Editing a nanobody against a bacteriophage HK97-gp10 tail component

The target is the bacteriophage HK97-gp10 tail component from Geodermatophilaceae.

Target sequence: MPRPDIRVQIMRDGTGNAIRMTDEAVTLLVAEATAAVEGFAKIELDELVYSQPPAPSGYVRTGHLLNSVGHRLTGPTEGEVFASAEYAVHVHEGSVHNTPAKPFLVNALRREKRRTPARARRIARQLGLTQ

Starting nanobody, numbered sequentially along the chain: QVQLVESGGGLVRTGGSLRLSCAASGSISGIYSFKWYRQAPGLQREWIATIRSDGRTNYASSVEGRFTGSRENEETVYLYLNNLEPEDTAVYYCEVFDTETFKFYWGQGTQVTVSS

Here is the predicted structure of the unmutated complex.
Amino acid sequence: MPRPDIRVQIMRDGTGNAIRMTDEAVTLLVAEATAAVEGFAKIELDELVYSQPPAPSGYVRTGHLLNSVGHRLTGPTEGEVFASAEYAVHVHEGSVHNTPAKPFLVNALRREKRRTPARARRIARQLGLTQ
Amino acid sequence: QVQLVESGGGLVRTGGSLRLSCAASGSISGIYSFKWYRQAPGLQREWIATIRSDGRTNYASSVEGRFTGSRENEETVYLYLNNLEPEDTAVYYCEVFDTETFKFYWGQGTQVTVSS
Repeated sequence: MPRPDIRVQIMRDGTGNAIRMTDEAVTLLVAEATAAVEGFAKIELDELVYSQPPAPSGYVRTGHLLNSVGHRLTGPTEGEVFASAEYAVHVHEGSVHNTPAKPFLVNALRREKRRTPARARRIARQLGLTQ
Repeated sequence: QVQLVESGGGLVRTGGSLRLSCAASGSISGIYSFKWYRQAPGLQREWIATIRSDGRTNYASSVEGRFTGSRENEETVYLYLNNLEPEDTAVYYCEVFDTETFKFYWGQGTQVTVSS
């Protein structure tokens, strides 16, 4: 598609963390966190977008925005979550015509950031790493 | 981990009705909502309904007014398909996102075929 999309990046958060991570642990952490952010983004869409009745002007709920949310791993230490529907930017940021912002990707990233330390500890235990 | 099984598909005439069910098993405490998708041959998988943990429902415009989702309990949801048309012919899938494992789980699908 030639239209711009929105995306957020998921990278290992190493700030203040004393846990030593192997390449395998970081790869698992990033993969799991990236999938979690996609899942949280779809929950945010259910709550912010698809819970609203269609406008009387004939707005059509096709699920196109929901279906355009995905993730990809762009490297062993990096993933991204995106929404590629042509109007995703306007939904996320709002519009000049009194359409409020519905920041489903930012909210999703916020949900995941609160869980990253626990995720890292669980993965370390699963791989036999200790701190 | 969660396993999902859809059932209730079949062959039905135009204007007919079916009830699909999706049953979850395994570690189901983290399931937030169930989603229904369908995929006709040669097309992308299409979202059609969401059934939330509290029973609230969202529908795609293409099925709103004809399809009704309901939640039986924490592991089982239904999708009532009414006034079916040939263009509703597809494999119908159930999906959950598990907030405990952060994974998406899908069933194998159930075929709905609507004849003229």

All structures and binding effects described here are computed predictions, and none has been measured.

1. The edit modeled here is F to Q at position 102, in the binder's CDR3, and it appears to enhance binding. F102 lies against the target's A36, F40, R115 and R119. Glutamine stays against F40 and R115 and hydrogen bonds to R119, which suggests that a polar group suits this arginine-lined spot better than a phenyl ring. Some contacts also shift elsewhere in the interface. This becomes the working design.

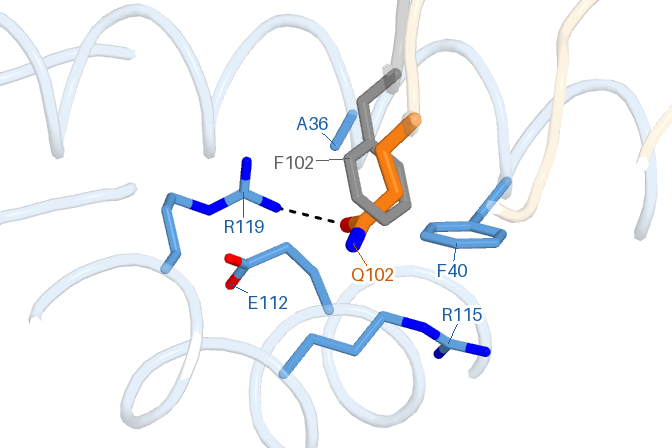
F to Q at position 102, with the old side chain in gray, the new one in orange, and target residues A36, F40, E112, R115 and R119 in blue. The close-ups each come from a single predicted structure, whose polar contacts are dashed; the text follows the consensus of the predictions, so the two can differ.

2. With N to L at position 58, in CDR2, the binder's predicted hold on the target is weaker. N58 rests against the target's Y50 and hydrogen bonds to its backbone. Leucine touches target Y50 and D46 but cannot make that bond. Bringing a bulky, greasy group up to a charged aspartate may be the larger cost. The working design keeps N58.

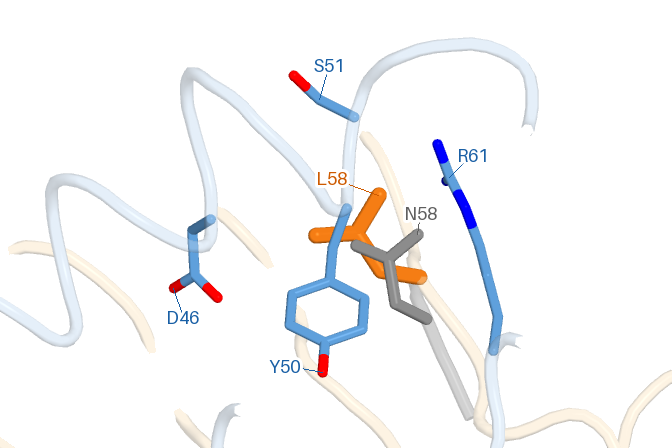
N to L at position 58, with target D46, Y50, S51 and R61.

3. If you change Y to R at position 59, also in CDR2, predicted binding stays about where it was. Either side chain only grazes R61 in a target loop, so there is probably little to gain or lose here. The edit is not kept.

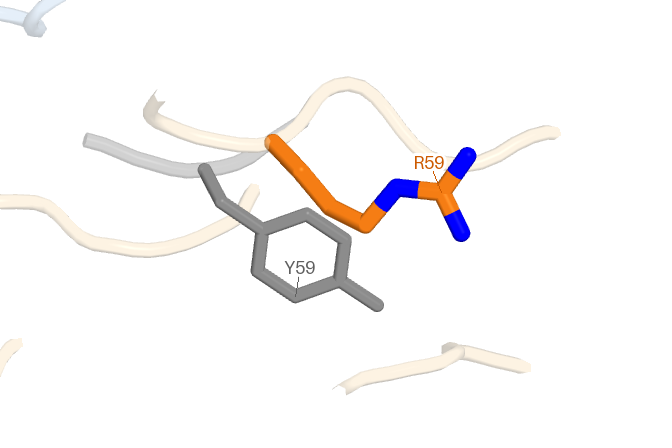
Y to R at position 59, with no target residue close enough to be drawn.

4. In simulations of the complex, the design with Y to G at position 32, in CDR1, is predicted to bind far less favorably than the working design. Y32 sits against I43 and E47 on a target helix and hydrogen bonds to E47. The glycine design cannot be placed reliably on the target, so its contacts are unknown. Plausibly, glycine both uncovers I43 and makes the loop too flexible. The edit is dropped.

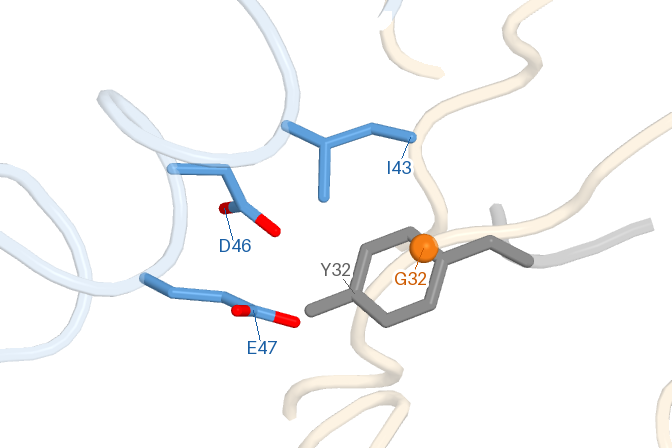
Y to G at position 32, with target I43, D46 and E47.

5. The design with F to Y at position 97, in CDR3, is predicted to bind far less tightly than the working design. F97 covers a nonpolar helical patch formed by the target's A36, G39, F40 and I43. No dependable arrangement emerges for the tyrosine design, but a reasonable guess is that its hydroxyl would be buried there without a hydrogen bonding partner. F97 stays.

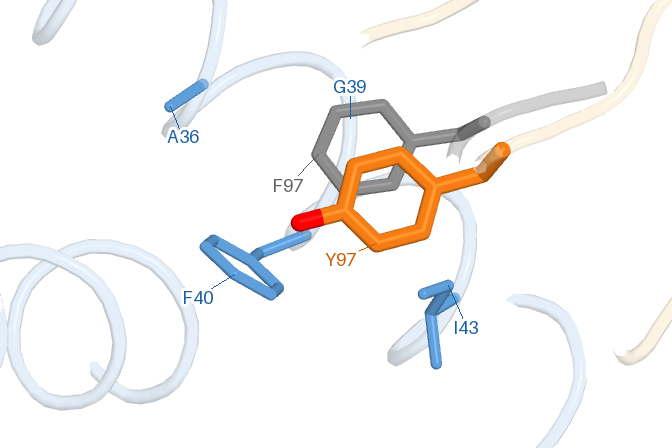
F to Y at position 97, laid onto the earlier design's pose, with target A36, G39, F40 and I43.

6. Given Y to P at position 32, the binder is expected to bind the target better. Proline keeps the contact with target I43 while giving up tyrosine's contact and hydrogen bond with E47, so that bond appears dispensable. The contacts alone do not explain the gain. Proline restricts the backbone where glycine frees it, and it may hold CDR1 in a shape that fits. P32 joins Q102 in the working design.

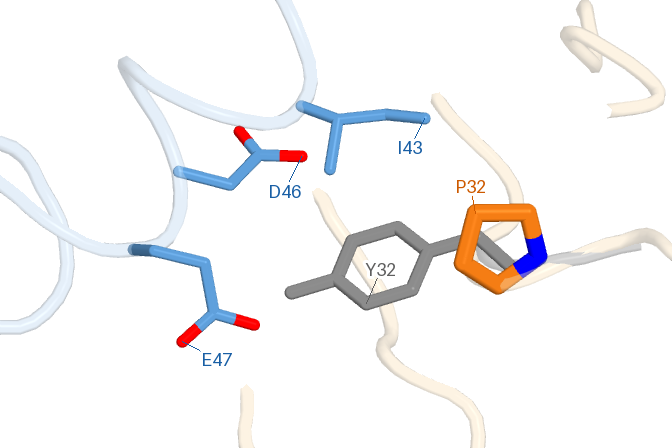
Y to P at position 32, with target I43, D46 and E47.

7. Here the modeled edit is F to L at position 104, in CDR3, and it appears to impair binding severely. F104 lies across the target's E38, G39 and K42, whereas leucine reaches only E38 and G39. A flat ring probably fits the shallow surface over a helical glycine better than a branched chain does. The binder's Y37 and E95 pick up polar contacts with K42, but its T99 and Q102 lose touch with target F40 and A36, respectively. F104 stays.

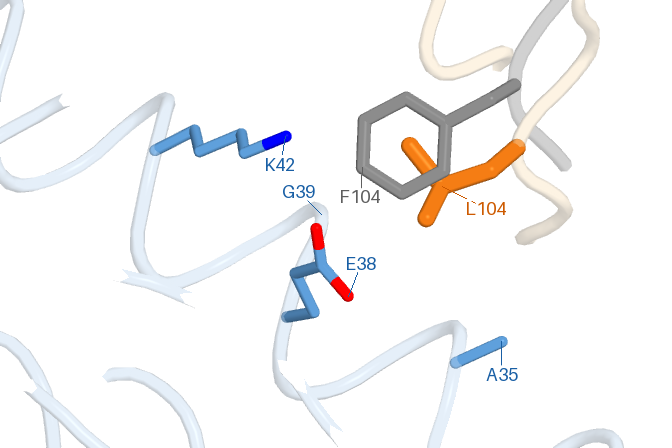
F to L at position 104, with target A35, E38, G39 and K42.

8. In the design with N to I at position 58, the computed hold on the target is weaker. Both residues lean on target Y50, so the contacts offer no clear cause. Taken with the leucine result, this suggests that the site dislikes bulky, branched hydrocarbon side chains. The edit is not carried forward.

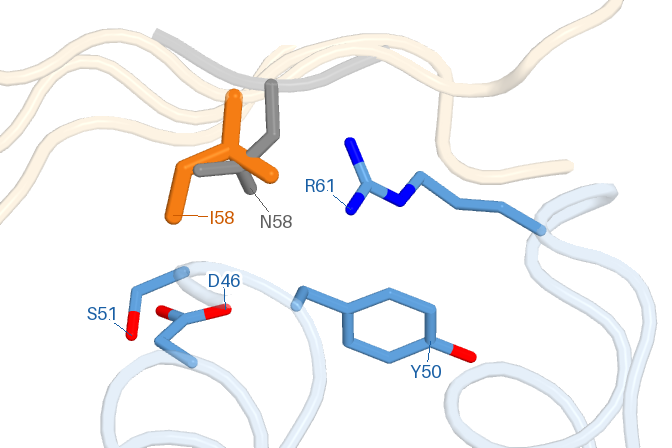
N to I at position 58, with target D46, Y50, S51 and R61.

9. If you change F to Y at position 97, now with P32 in place, predicted binding goes down sharply. Phenylalanine again covers target A36, G39, F40 and I43, and again the tyrosine design has no trustworthy placement. The same result in both backgrounds points to a local problem with the hydroxyl. The working design keeps F97.

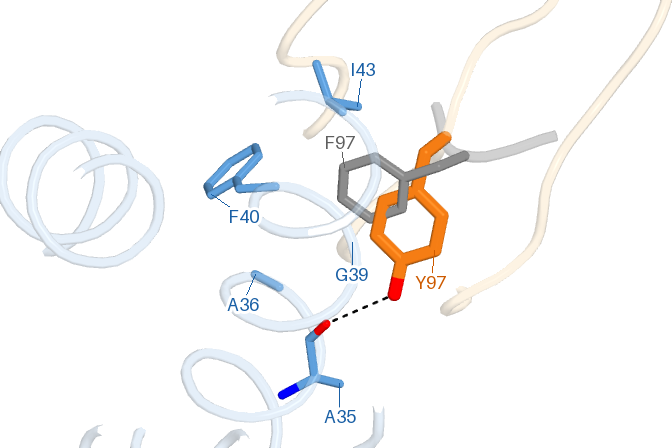
F to Y at position 97, with target A35, A36, G39, F40 and I43.

10. The design with Q to T at position 102 is predicted to bind more favorably than the working design. Like glutamine in this background, threonine touches target A36 and F40 and hydrogen bonds to R119. It no longer leans on target R115, which now hydrogen bonds to the backbone of the binder's T99 and E100. The shorter side chain may make room for that arginine to reach the loop. T102 is carried forward.

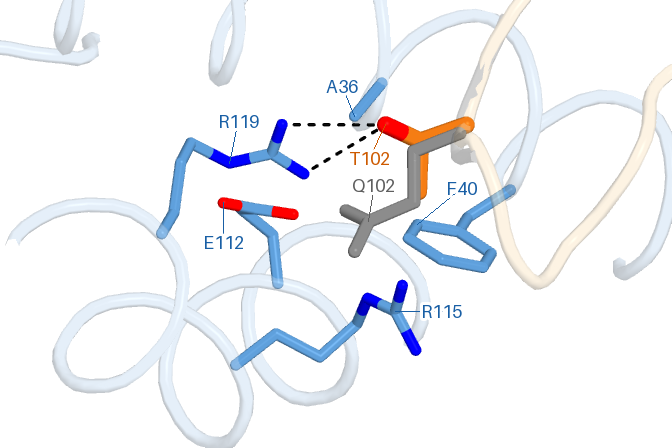
Q to T at position 102, with target A36, F40, E112, R115 and R119.

11. With K to V at position 35, in CDR1, the modeled complex is less tight than that of the working design. K35 forms a salt bridge with target D46 and lies against L66, while the short, uncharged valine makes no lasting contact. The binder's R52 forms a salt bridge with D46 instead, but apparently this does not make up for the lysine's charge and reach. K35 stays.

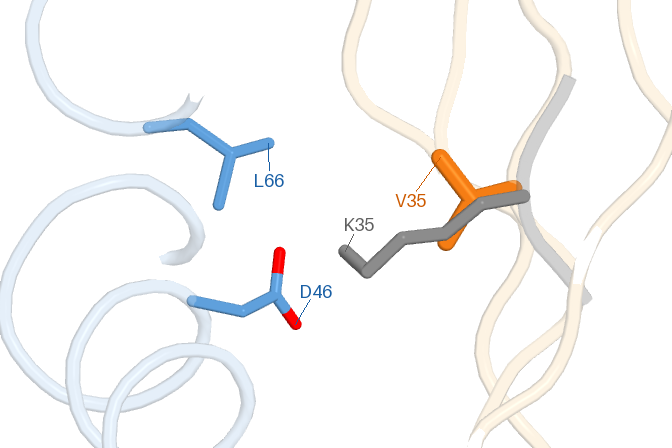
K to V at position 35, with target D46 and L66.

12. If the binder is given F to V at position 104, it is predicted to bind worse. The ring's contacts with target E38, G39 and K42 disappear, and valine forms no stable ones of its own. As with leucine, a smaller aliphatic group seems unable to span this stretch of helix. The edit is dropped.

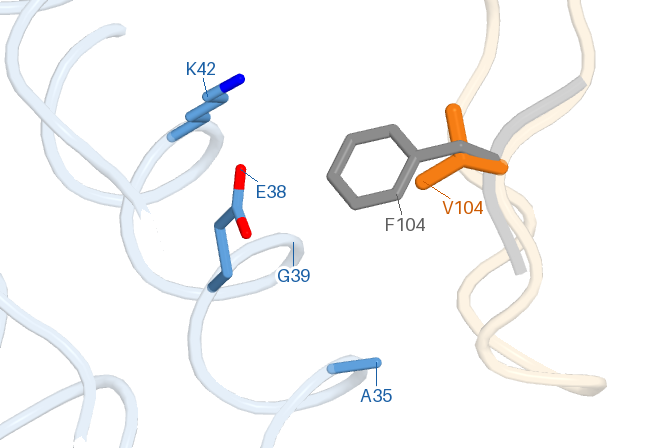
F to V at position 104, with target A35, E38, G39 and K42.

13. What is modeled in this case is S to R at position 53, in CDR2, and it appears to leave binding essentially unaffected. Neither residue engages the target consistently, which probably explains why so large a change in size and charge matters so little. The working design keeps S53.

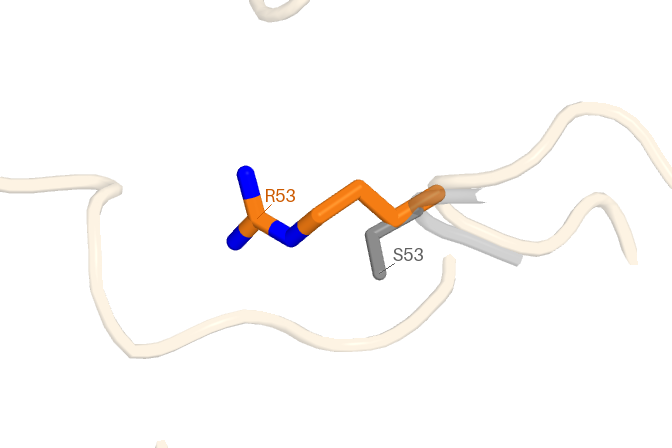
S to R at position 53, with no target residue close enough to be drawn.

14. With N to S at position 58, the binder's predicted hold is about unchanged. Serine still touches target Y50 but lacks asparagine's hydrogen bond to its backbone. That bond therefore looks optional, and the losses with leucine and isoleucine more likely come from their greasy bulk. N58 stays.

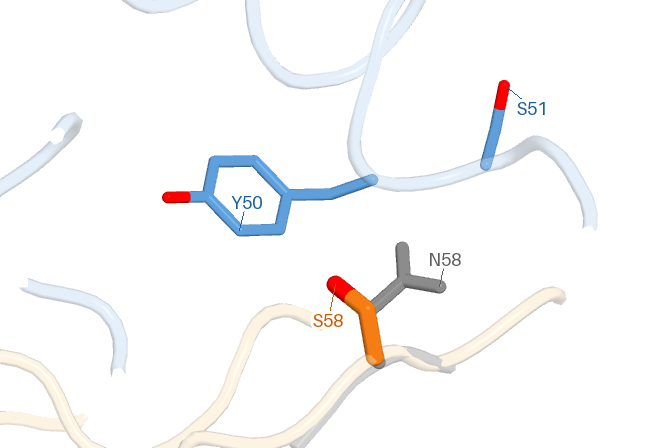
N to S at position 58, with target Y50 and S51.

15. If you change F to Y at position 104, computed binding roughly stays put. Tyrosine keeps the ring against target E38 and K42 and hydrogen bonds to both, though it loses the contact with G39. Unlike the patch under binder position 97, this site offers polar partners for a hydroxyl. The new bonds may do little more than replace bonds to water. The edit is not kept.

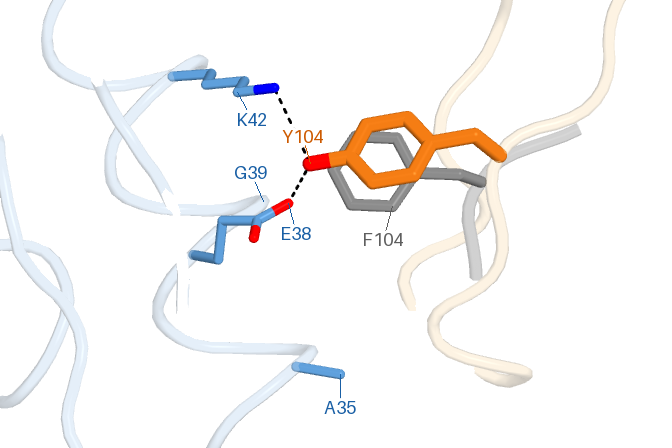
F to Y at position 104, with target A35, E38, G39 and K42.

16. The design with T to Y at position 50, in CDR2, is computed to bind far less favorably than the working design. Threonine only brushes target D46, while tyrosine presses against it. Meanwhile the binder's W47 loses contact with target Y50, and the binder's R52 loses its hydrogen bond to the D46 backbone. The large ring probably crowds its neighbors out of place. T50 stays.

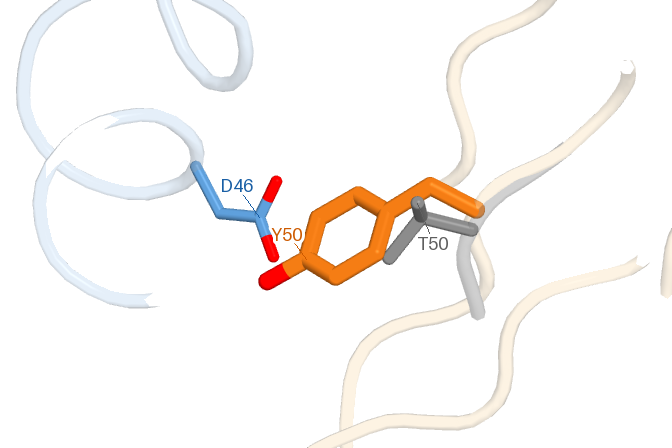
T to Y at position 50, with target D46.

17. The design with F to W at position 97 is predicted to bind about as tightly as the working design. Tryptophan covers the same target residues as phenylalanine: A36, G39, F40 and I43. The patch thus seems to accept a larger ring, which supports the idea that tyrosine's trouble is its hydroxyl. The working design keeps F97.

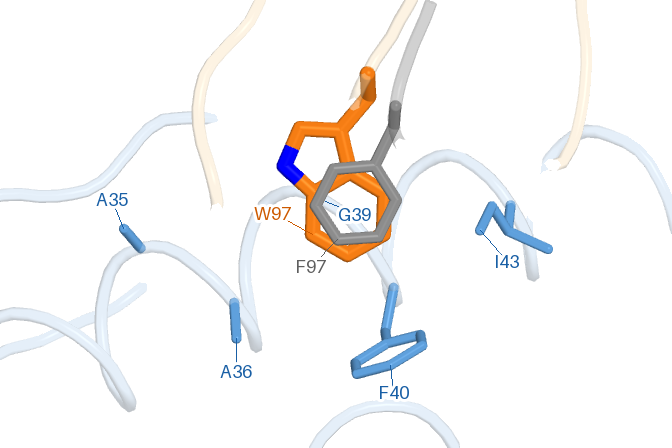
F to W at position 97, with target A35, A36, G39, F40 and I43.

The best design overall is design 10, which differs from the start by Y to P at position 32 and F to T at position 102, the latter by way of glutamine. It is predicted to bind far better than the starting nanobody, with moderate confidence in the modeled interface.

Final sequence: QVQLVESGGGLVRTGGSLRLSCAASGSISGIPSFKWYRQAPGLQREWIATIRSDGRTNYASSVEGRFTGSRENEETVYLYLNNLEPEDTAVYYCEVFDTETTKFYWGQGTQVTVSS

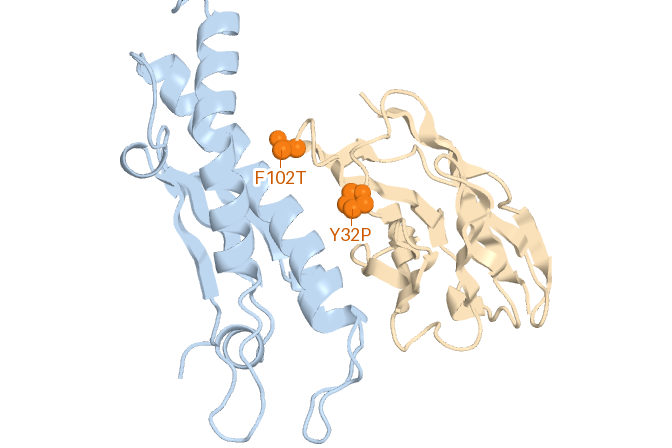
The whole final complex, with the target in pale blue, the binder in pale orange, and the changed side chains P32 and T102 as orange spheres.

The predictions favor a binder that lays aromatic CDR3 residues along the target helix from A36 to I43. Binder position 97 does best with F or W over the nonpolar patch, and position 104 with F or Y beside target E38 and K42. Position 102 favors a small polar side chain, threonine among those tried, that bonds to target R119 and lets R115 reach the loop backbone.

In CDR1, the predictions favor proline at position 32, against target I43, and lysine at position 35, paired with target D46. In CDR2, they favor compact polar residues: T at position 50 and N or S at position 58. The framework also takes part in the model, with binder W47 against target Y50, G63 and L66 and binder S61 bonded backbone to backbone with target R61, although no edit tests either.

The edits to avoid, by these predictions, are glycine at binder position 32, valine at 35, tyrosine at 50 or 97, leucine or isoleucine at 58, and leucine or valine at 104. Arginine at 53 or 59, where the side chain hardly meets the target, brings no predicted benefit.